Engineer: How does an antibody grip a patch where exposed hydrophobic side chains lie among charged residues and loops with open backbone groups? That is the problem on the U-box domain of U-box domain-containing protein 16 from Arabidopsis thaliana.

The target sequence is: NIPADFRCPITLELMRDPVVVATGQTYDRESIDLWIQSGHNTCPKTGQVLKHTSLVPNRALKNLIVLWCRDQKIP

The starting antibody Fv is: VH: QVQLQESGPGLVKPSQTLSLTCSFSGFSLTNMFNQVGWIRQPSGKGLEWLAHITHRDVKEYNPSLKSRLTISKDTSKNQVSLKITSVTAADTAVYFCAHLIAGMNIFDYWGQGTLVTVSS VL: DIQMTQSTSSLSASVGDRVTITCRASQSVHNKLNWYQQKPGKAVKLLIYYASNLQSGVPSRFSGSGSGTDYTLTISSLQQEDFATYFCQQAEEVPFTFGQGTKLEIK

A model of the two together, with the target as the first chain:
């Protein structure tokens, strides 16, 4: 029942800290950090090599997730 | 070296539950990037994805079969199981398990498959 | 659901030939298109992932191309061991779906 847009593509779990990678794709920070730390230099969803490893918070998506959780009474 | 092997009953009677086990080595479901899925192939037909399971027990099922499917794992034994309830002749197929790369949705390593026949 | 169509079910060719196998999706899969090789009694083998990326250990005579809805697998110089059935699979969305397969037979 969790909307697909709110789930991390790696874990399929609700994102707690959505971040945008160099390809424009959004992941949960913990998941994509571990992906990169494991020696991968690619965007998992697109297969493209990441031009950089900077992660930008996806504030809009975070706000939508928080509102959805409140509406569903999820802490 | 990644290896997967399916085991199953060979023959199942209609209306019974089909149980399959995938035993694997060379990777572990303690790693968030490893998932295991099930795919089947009826004789002379195409491949049909059935389900997959993540390291944290998140499960996805083919919607056409979801009411009859149960996937589960035993991480310490490196095993993933699939049950299909209320089987009919349409469930006769070779069943494969395969490693699925999390996020990329690529089945990069497969087992050899096990034939399951549903017959009276 | 995204339907994957391999319009050719069987193809005959000789060793040394260049072979092209096609796959069409019912909607764009954004290059998330994988190719697999299946031989009887053997584990299915991944050849190409995400349209054009060669899987480790796969001979360079295999290549993939395409975009949007139309994708191809090419074997540049067919070898005897390439006799097999080839499947495409979309990785864009669940349910993951496969083409019906193209059986490559050697003349």
């Amino acid at each position: 029942n969790i909307p697909a847009d709110f789930r991390c593509p790696i874990t399929l779990e609700l994102m707690r800290d959505p971040v945008v990678v160099a390809t424009g794709q959004t992941y949960d920070r913990e998941s994509i950090d571990l992906w990169i730390q494991s020696g991968h230099n690619t965007c998992p969803k697109t297969g493209q090599v990441l031009k950089h490893t900077s992660l930008v918070p996806n504030r809009a998506l975070k706000n939508l997730i928080v509102l959805w959780c409140r509406d569903q009474k999820i802490p | 070296q990644v290896q997967l092997q399916e085991s199953g009953p060979g023959l199942v009677k209609p209306s019974q539950t089909l149980s399959l086990t995938c035993s694997f080595s060379g990777f572990s479901l303690t790693n968030m990037f490893n998932q295991v899925g099930w795919i089947r192939q009826p004789s002379g037909k195409g491949l049909e994805w059935l389900a997959h399971i993540t390291h944290r027990d998140v499960k996805e099922y083919n919607p056409s079969l979801k009411s009859r499917l149960t996937i589960s794992k035993d991480t310490s034994k490196n095993q993933v199981s699939l049950k299909i309830t209320s089987v009919t002749a349409a469930d006769t197929a070779v069943y494969f398990c395969a490693h699925l790369i999390a996020g990329m949705n690529i089945f990069d390593y497969w087992g050899q498959g096990t034939l399951v026949t549903v017959s009276s | 659901d995204i339907q994957m169509t391999q319009s050719t079910s069987s193809l005959s060719a000789s060793v040394g030939d260049r072979v092209t196998i096609t796959c069409r999706a019912s909607q764009s899969v954004h290059n998330k298109l994988n190719w697999y090789q299946q031989k009887p009694g053997k584990a299915v083998k991944l050849l190409i992932y995400y349209a054009s990326n060669l899987q480790s250990g796969v001979p360079s005579r295999f290549s993939g191309s395409g975009s949007g809805t139309d994708y191809t697998l090419t074997i540049s110089s067919l070898q005897q061991e390439d006799f097999a059935t080839y499947f495409c699979q979309q990785a864009e969305e669940v349910p993951f779906t496969f083409g019906q397969g193209t059986k490559l037979e050697i003349k």

Analyst: Every structure and binding effect we discuss is computed, and none is measured. H: marks the binder's heavy chain and L: its light chain, each numbered sequentially, while target residues have no prefix. The site spans two loop stretches, R7 to E13 and C43 to Q48, and a helical face bearing S31, L34, W35 and S38. Each design is compared with the parent sequence, the best one so far.

Engineer: What does A to I at position H:102 do? This CDR-H3 alanine rests against I10.

Analyst: The design scores far below the parent sequence. No reliable bound arrangement emerges, so the new contacts are unknown. Plausibly, the space beside I10 fits a methyl group but not a branched side chain.

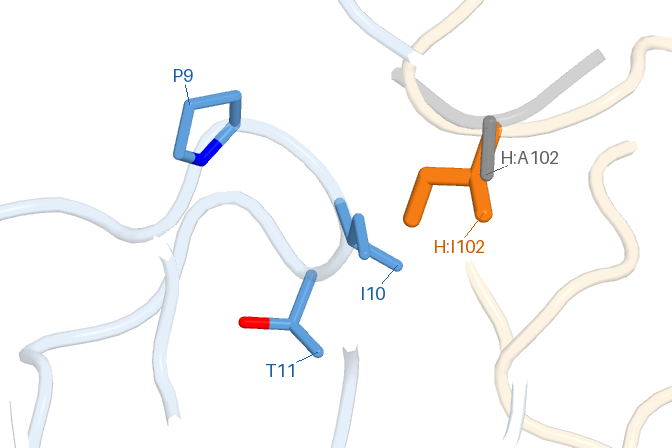
A to I at position H:102 near P9, I10 and T11, with the old side chain gray, the new one orange and target residues blue. Dashes in these pictures mark polar contacts in a single prediction; the discussion ignores those that don't recur across predictions.

Engineer: In CDR-H2, H:R56 lies against E13 and forms a salt bridge with it. What about R to N at position H:56?

Analyst: That scores below the parent sequence, and the binder's placement becomes uncertain. Asparagine is short and neutral, so losing the charge pair is the likely cost.

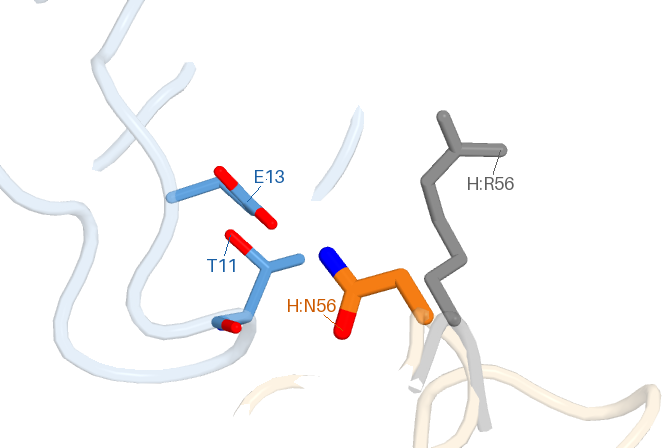
R to N at position H:56, with target T11 and E13.

Engineer: Nearby, H:V58 touches L12 and E13. How does V to Y at position H:58 fare?

Analyst: It scores below the parent sequence, which remains the starting Fv. There is no trustworthy complex to inspect, but the aromatic ring may be too large for the space valine occupies.

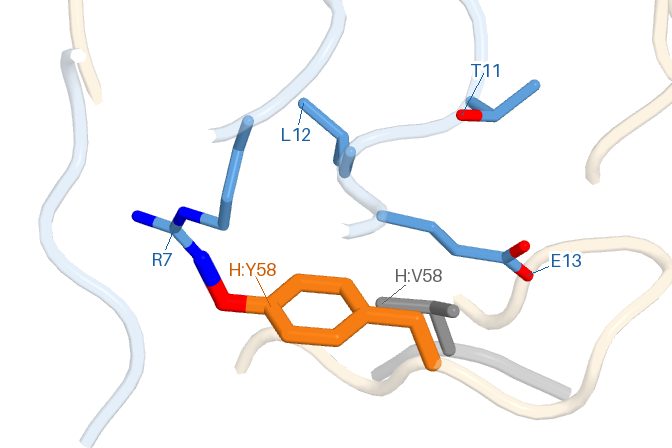
V to Y at position H:58, with target R7, T11, L12 and E13.

Engineer: In CDR-L1, L:K32 leans on K45, bringing like charges close. What follows from K to R at position L:32?

Analyst: This design scores far above the parent sequence and takes its place. Arginine still lies against K45 and now hydrogen bonds to its backbone. The charge is unchanged, so I infer that the broad guanidinium group reaches a backbone oxygen while keeping its charge better separated from the lysine's tip.

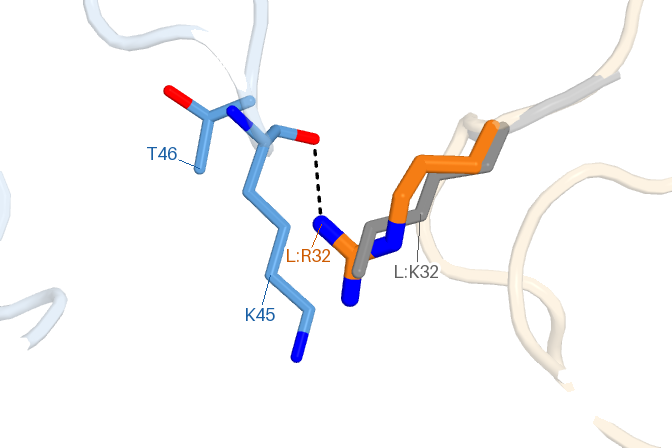
K to R at position L:32, with target K45 and T46.

Engineer: And N to R at position L:53? That CDR-L2 asparagine has no lasting contact with the target.

Analyst: It scores above the parent sequence and is carried forward. L:R53 hydrogen bonds to the G47 backbone, and H:M32 picks up contact with T11. Longer reach could help, although a new bond appearing does not prove that it causes the gain.

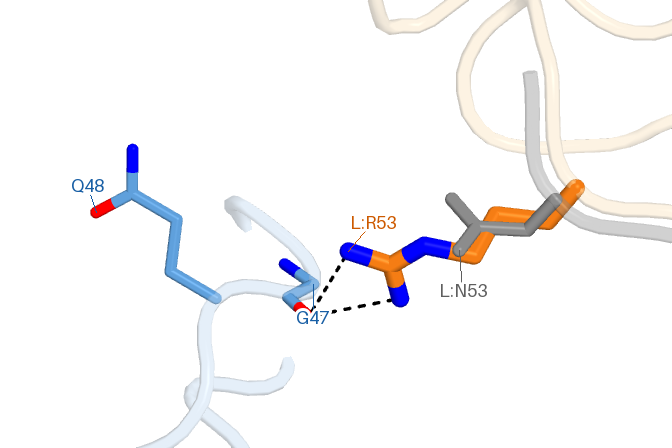
N to R at position L:53, with target G47 and Q48.

Engineer: H:G103 in CDR-H3 only grazes P9, I10, P44 and K45. What happens with G to M at position H:103?

Analyst: The result scores far below the parent sequence, with no dependable docking geometry. Glycine's light contact may reflect a close approach to both target loops that leaves no room for a side chain.

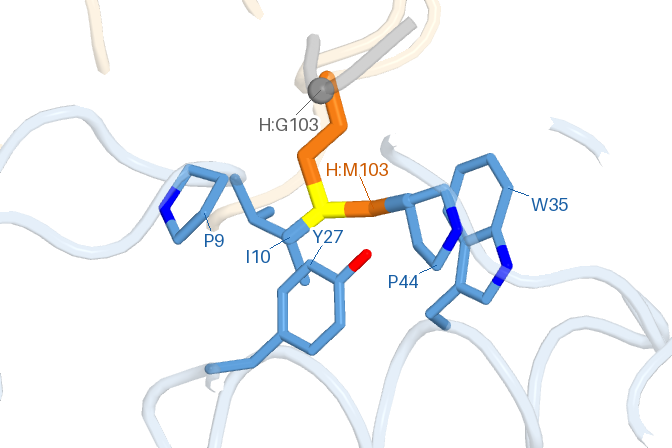
G to M at position H:103, with target P9, I10, Y27, W35 and P44.

Engineer: What about V to L at position L:94, a CDR-L3 residue with no consistent target contact?

Analyst: It scores about level with the parent sequence and is not kept. Leucine does not engage the target either. L:R53 settles against G47, while H:M32 loses T11 and both H:T54 and H:V58 lose L12, with little net effect.

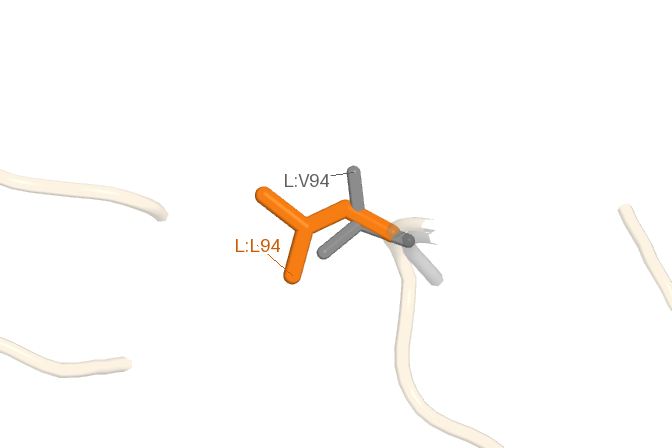
V to L at position L:94, with no target residue close enough to draw.

Engineer: Suppose we take R to T at position L:53, where arginine bonds to the G47 backbone?

Analyst: The two designs score about the same, and arginine stays. Threonine makes no stable contact, and the contacts of H:M32 with T11 and H:V58 with L12 disappear. The G47 bond therefore seems dispensable, and the contacts do not fully explain the earlier gain over asparagine.

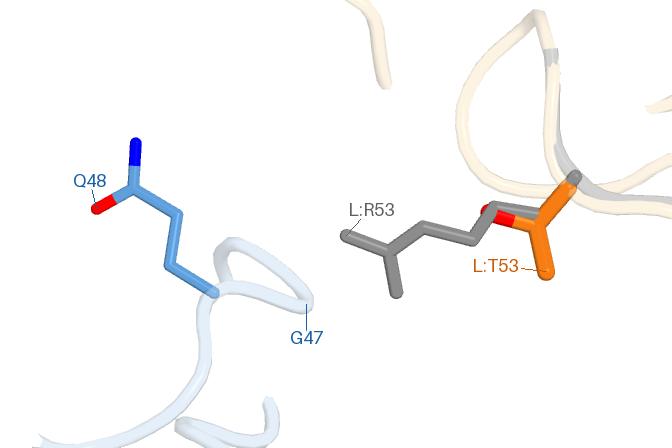
R to T at position L:53, with target G47 and Q48.

Engineer: H:Q35 in CDR-H1 hydrogen bonds to the I10 backbone. What does Q to R at position H:35 give?

Analyst: A design that scores below the parent sequence. Arginine bonds to the backbones of P9 and I10 and touches L12. H:M32 trades T11 for I10, and H:M104 gains a backbone bond with P44 and contact with K45. However, H:M104 leaves W35 and L:R32 loses its bond to K45. Accommodating arginine may cost more across the interface than it adds locally.

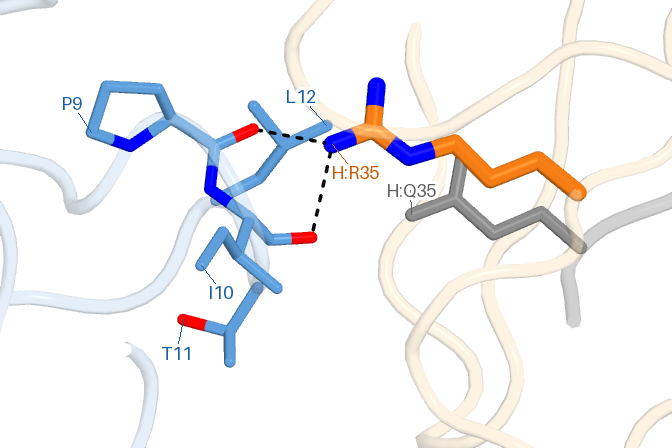
Q to R at position H:35, with target P9, I10, T11 and L12.

Engineer: In the same loop, H:M32 sits against T11, S31 and L34. How about M to Y at position H:32?

Analyst: This mutation scores far below the parent sequence. Tyrosine touches the same residues and L:Y50 gains contact with K45, but H:T54 and H:V58 lose L12, and H:R56 comes near the like-charged R16. Perhaps a rigid ring shifts the binder where flexible methionine adapts. Those L12 losses also occur with leucine at L:94, so they are unlikely to explain the drop alone.

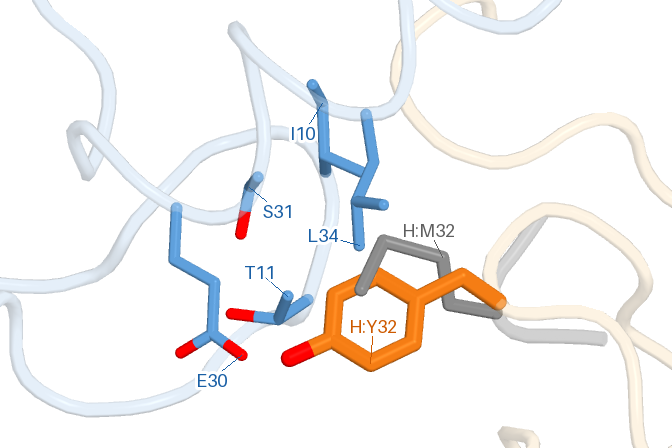
M to Y at position H:32, with target I10, T11, E30, S31 and L34.

Engineer: Its neighbor H:F33 nestles among I10, L34 and W35. What comes of F to Y at position H:33?

Analyst: Tyrosine scores below the parent sequence. It hydrogen bonds to the L34 and W35 backbones and still touches both residues, but loses I10. Elsewhere, L:R53 rests on G47, H:M32 loses T11 and L:R32 loses its K45 bond. Satisfying the hydroxyl probably draws the ring out of its hydrophobic seat.

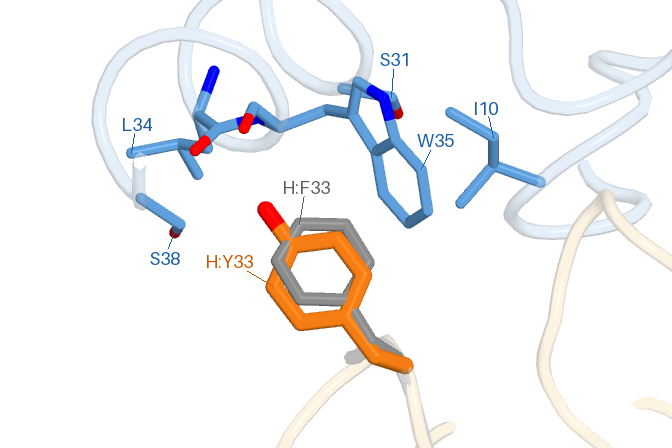
F to Y at position H:33, with target I10, S31, L34, W35 and S38.

Engineer: E to R at position L:93 reverses a CDR-L3 charge that has no regular partner on the target. Does that matter?

Analyst: It scores roughly even with the parent sequence and is left behind. Arginine finds no partner either, and H:M32 loses T11. The position seems too remote for its charge to count.

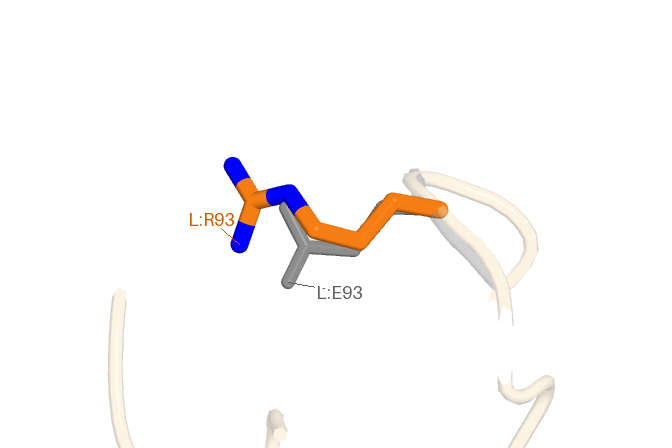
E to R at position L:93, with no target residue close enough to draw.

Engineer: What about G to E at position H:103, the glycine that brushes P9, I10, P44 and K45?

Analyst: That scores far below the parent sequence and yields no credible placement. With both a hydrophobic and an acidic replacement faring badly, the likely requirement is minimal size, or a backbone shape that glycine adopts easily.

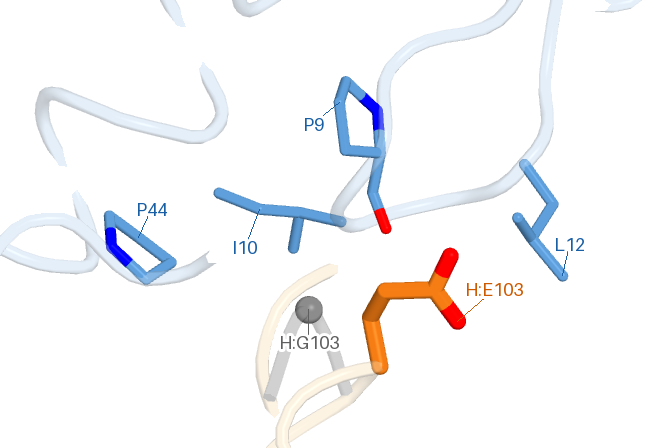
G to E at position H:103, with target P9, I10, L12 and P44.

Engineer: Also in CDR-H3, H:N105 makes no persistent target contact. What does N to D at position H:105 do?

Analyst: It scores slightly above the parent sequence and is kept. Aspartate also stays out of steady contact, and H:M32 loses T11. The contacts do not explain this small gain.

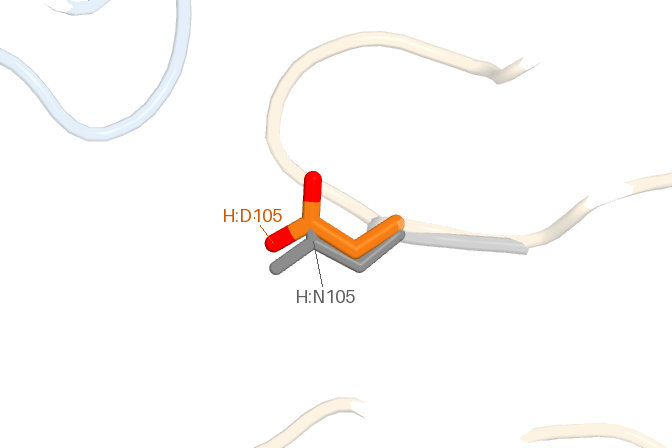
N to D at position H:105, with no target residue close enough to draw.

Engineer: And Q to Y at position H:35, replacing the glutamine that bonds to the I10 backbone?

Analyst: The design scores below the parent sequence. Tyrosine keeps that bond and touches L12, while H:T54 loses L12 and H:M32 regains T11. As with arginine, a larger residue reaching L12 seems to disturb the surrounding fit.

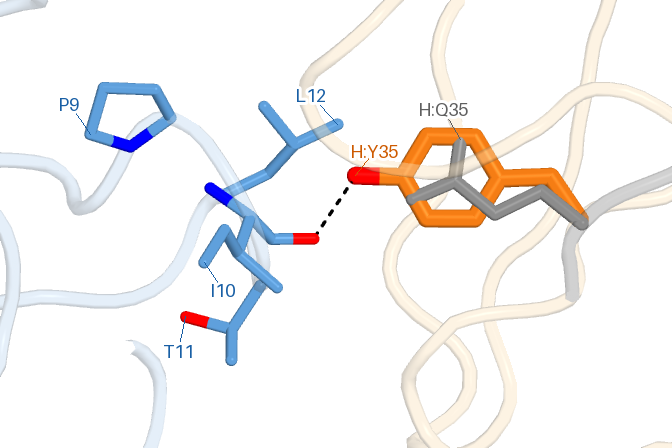
Q to Y at position H:35, with target P9, I10, T11 and L12.

Engineer: How does K to T at position H:59 compare? This CDR-H2 lysine has no firm contact with the target.

Analyst: It scores about on a par with the parent sequence, so lysine stays. Threonine is equally unengaged, suggesting that this side chain contributes little even though its neighbors meet the target.

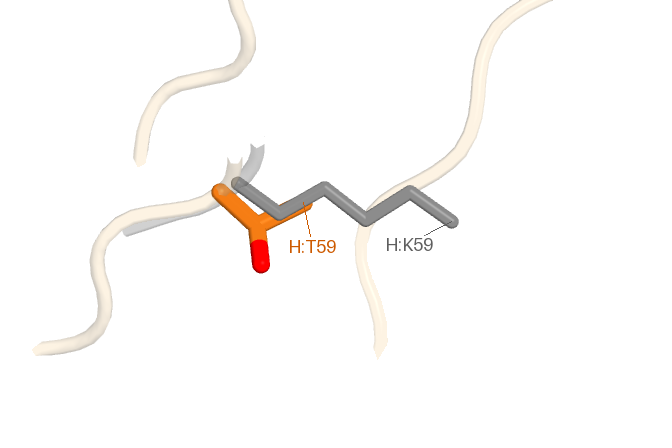
K to T at position H:59, with no target residue close enough to draw.

Engineer: Which design is best overall?

Analyst: The one combining K to R at position L:32, N to R at position L:53 and N to D at position H:105. It scores far above the starting Fv, and its interface is predicted with confidence.

Its sequence is: VH: QVQLQESGPGLVKPSQTLSLTCSFSGFSLTNMFNQVGWIRQPSGKGLEWLAHITHRDVKEYNPSLKSRLTISKDTSKNQVSLKITSVTAADTAVYFCAHLIAGMDIFDYWGQGTLVTVSS VL: DIQMTQSTSSLSASVGDRVTITCRASQSVHNRLNWYQQKPGKAVKLLIYYASRLQSGVPSRFSGSGSGTDYTLTISSLQQEDFATYFCQQAEEVPFTFGQGTKLEIK

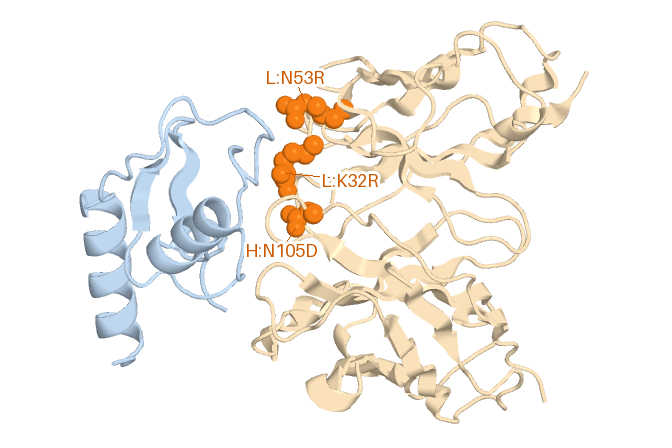
The whole final complex, with the target pale blue, the binder pale orange and side chains that differ from the start as orange spheres.

Engineer: So what does this target want from a binder?

Analyst: The predictions favor a hydrophobic center, with flexible H:M32 against S31 and L34, and the plain ring of H:F33 among I10, L34 and W35. Beside it they favor very small residues at H:102 and H:103, and glutamine at H:35 bonding to the I10 backbone. Around L12 and E13, they favor compact H:V58 and the salt bridge from H:R56.

On the opposite loop, the clearest gain in predicted binding comes from arginine at L:32, which reaches the K45 backbone. Arginine and threonine serve about equally at L:53, and aspartate has a slight edge at H:105. The modelled interface also includes H:M104 on W35 and P44, H:T54 on L12, H:E60 paired with R7, and L:Y50 bonding to the P44 backbone, though no mutation tests them.

The predictions argue against bulk at H:102 and H:103, tyrosine at H:32, H:33 or H:58, larger residues at H:35, and giving up the charge pair with E13. Extra hydrogen bonds do not appear to pay when they displace existing contacts.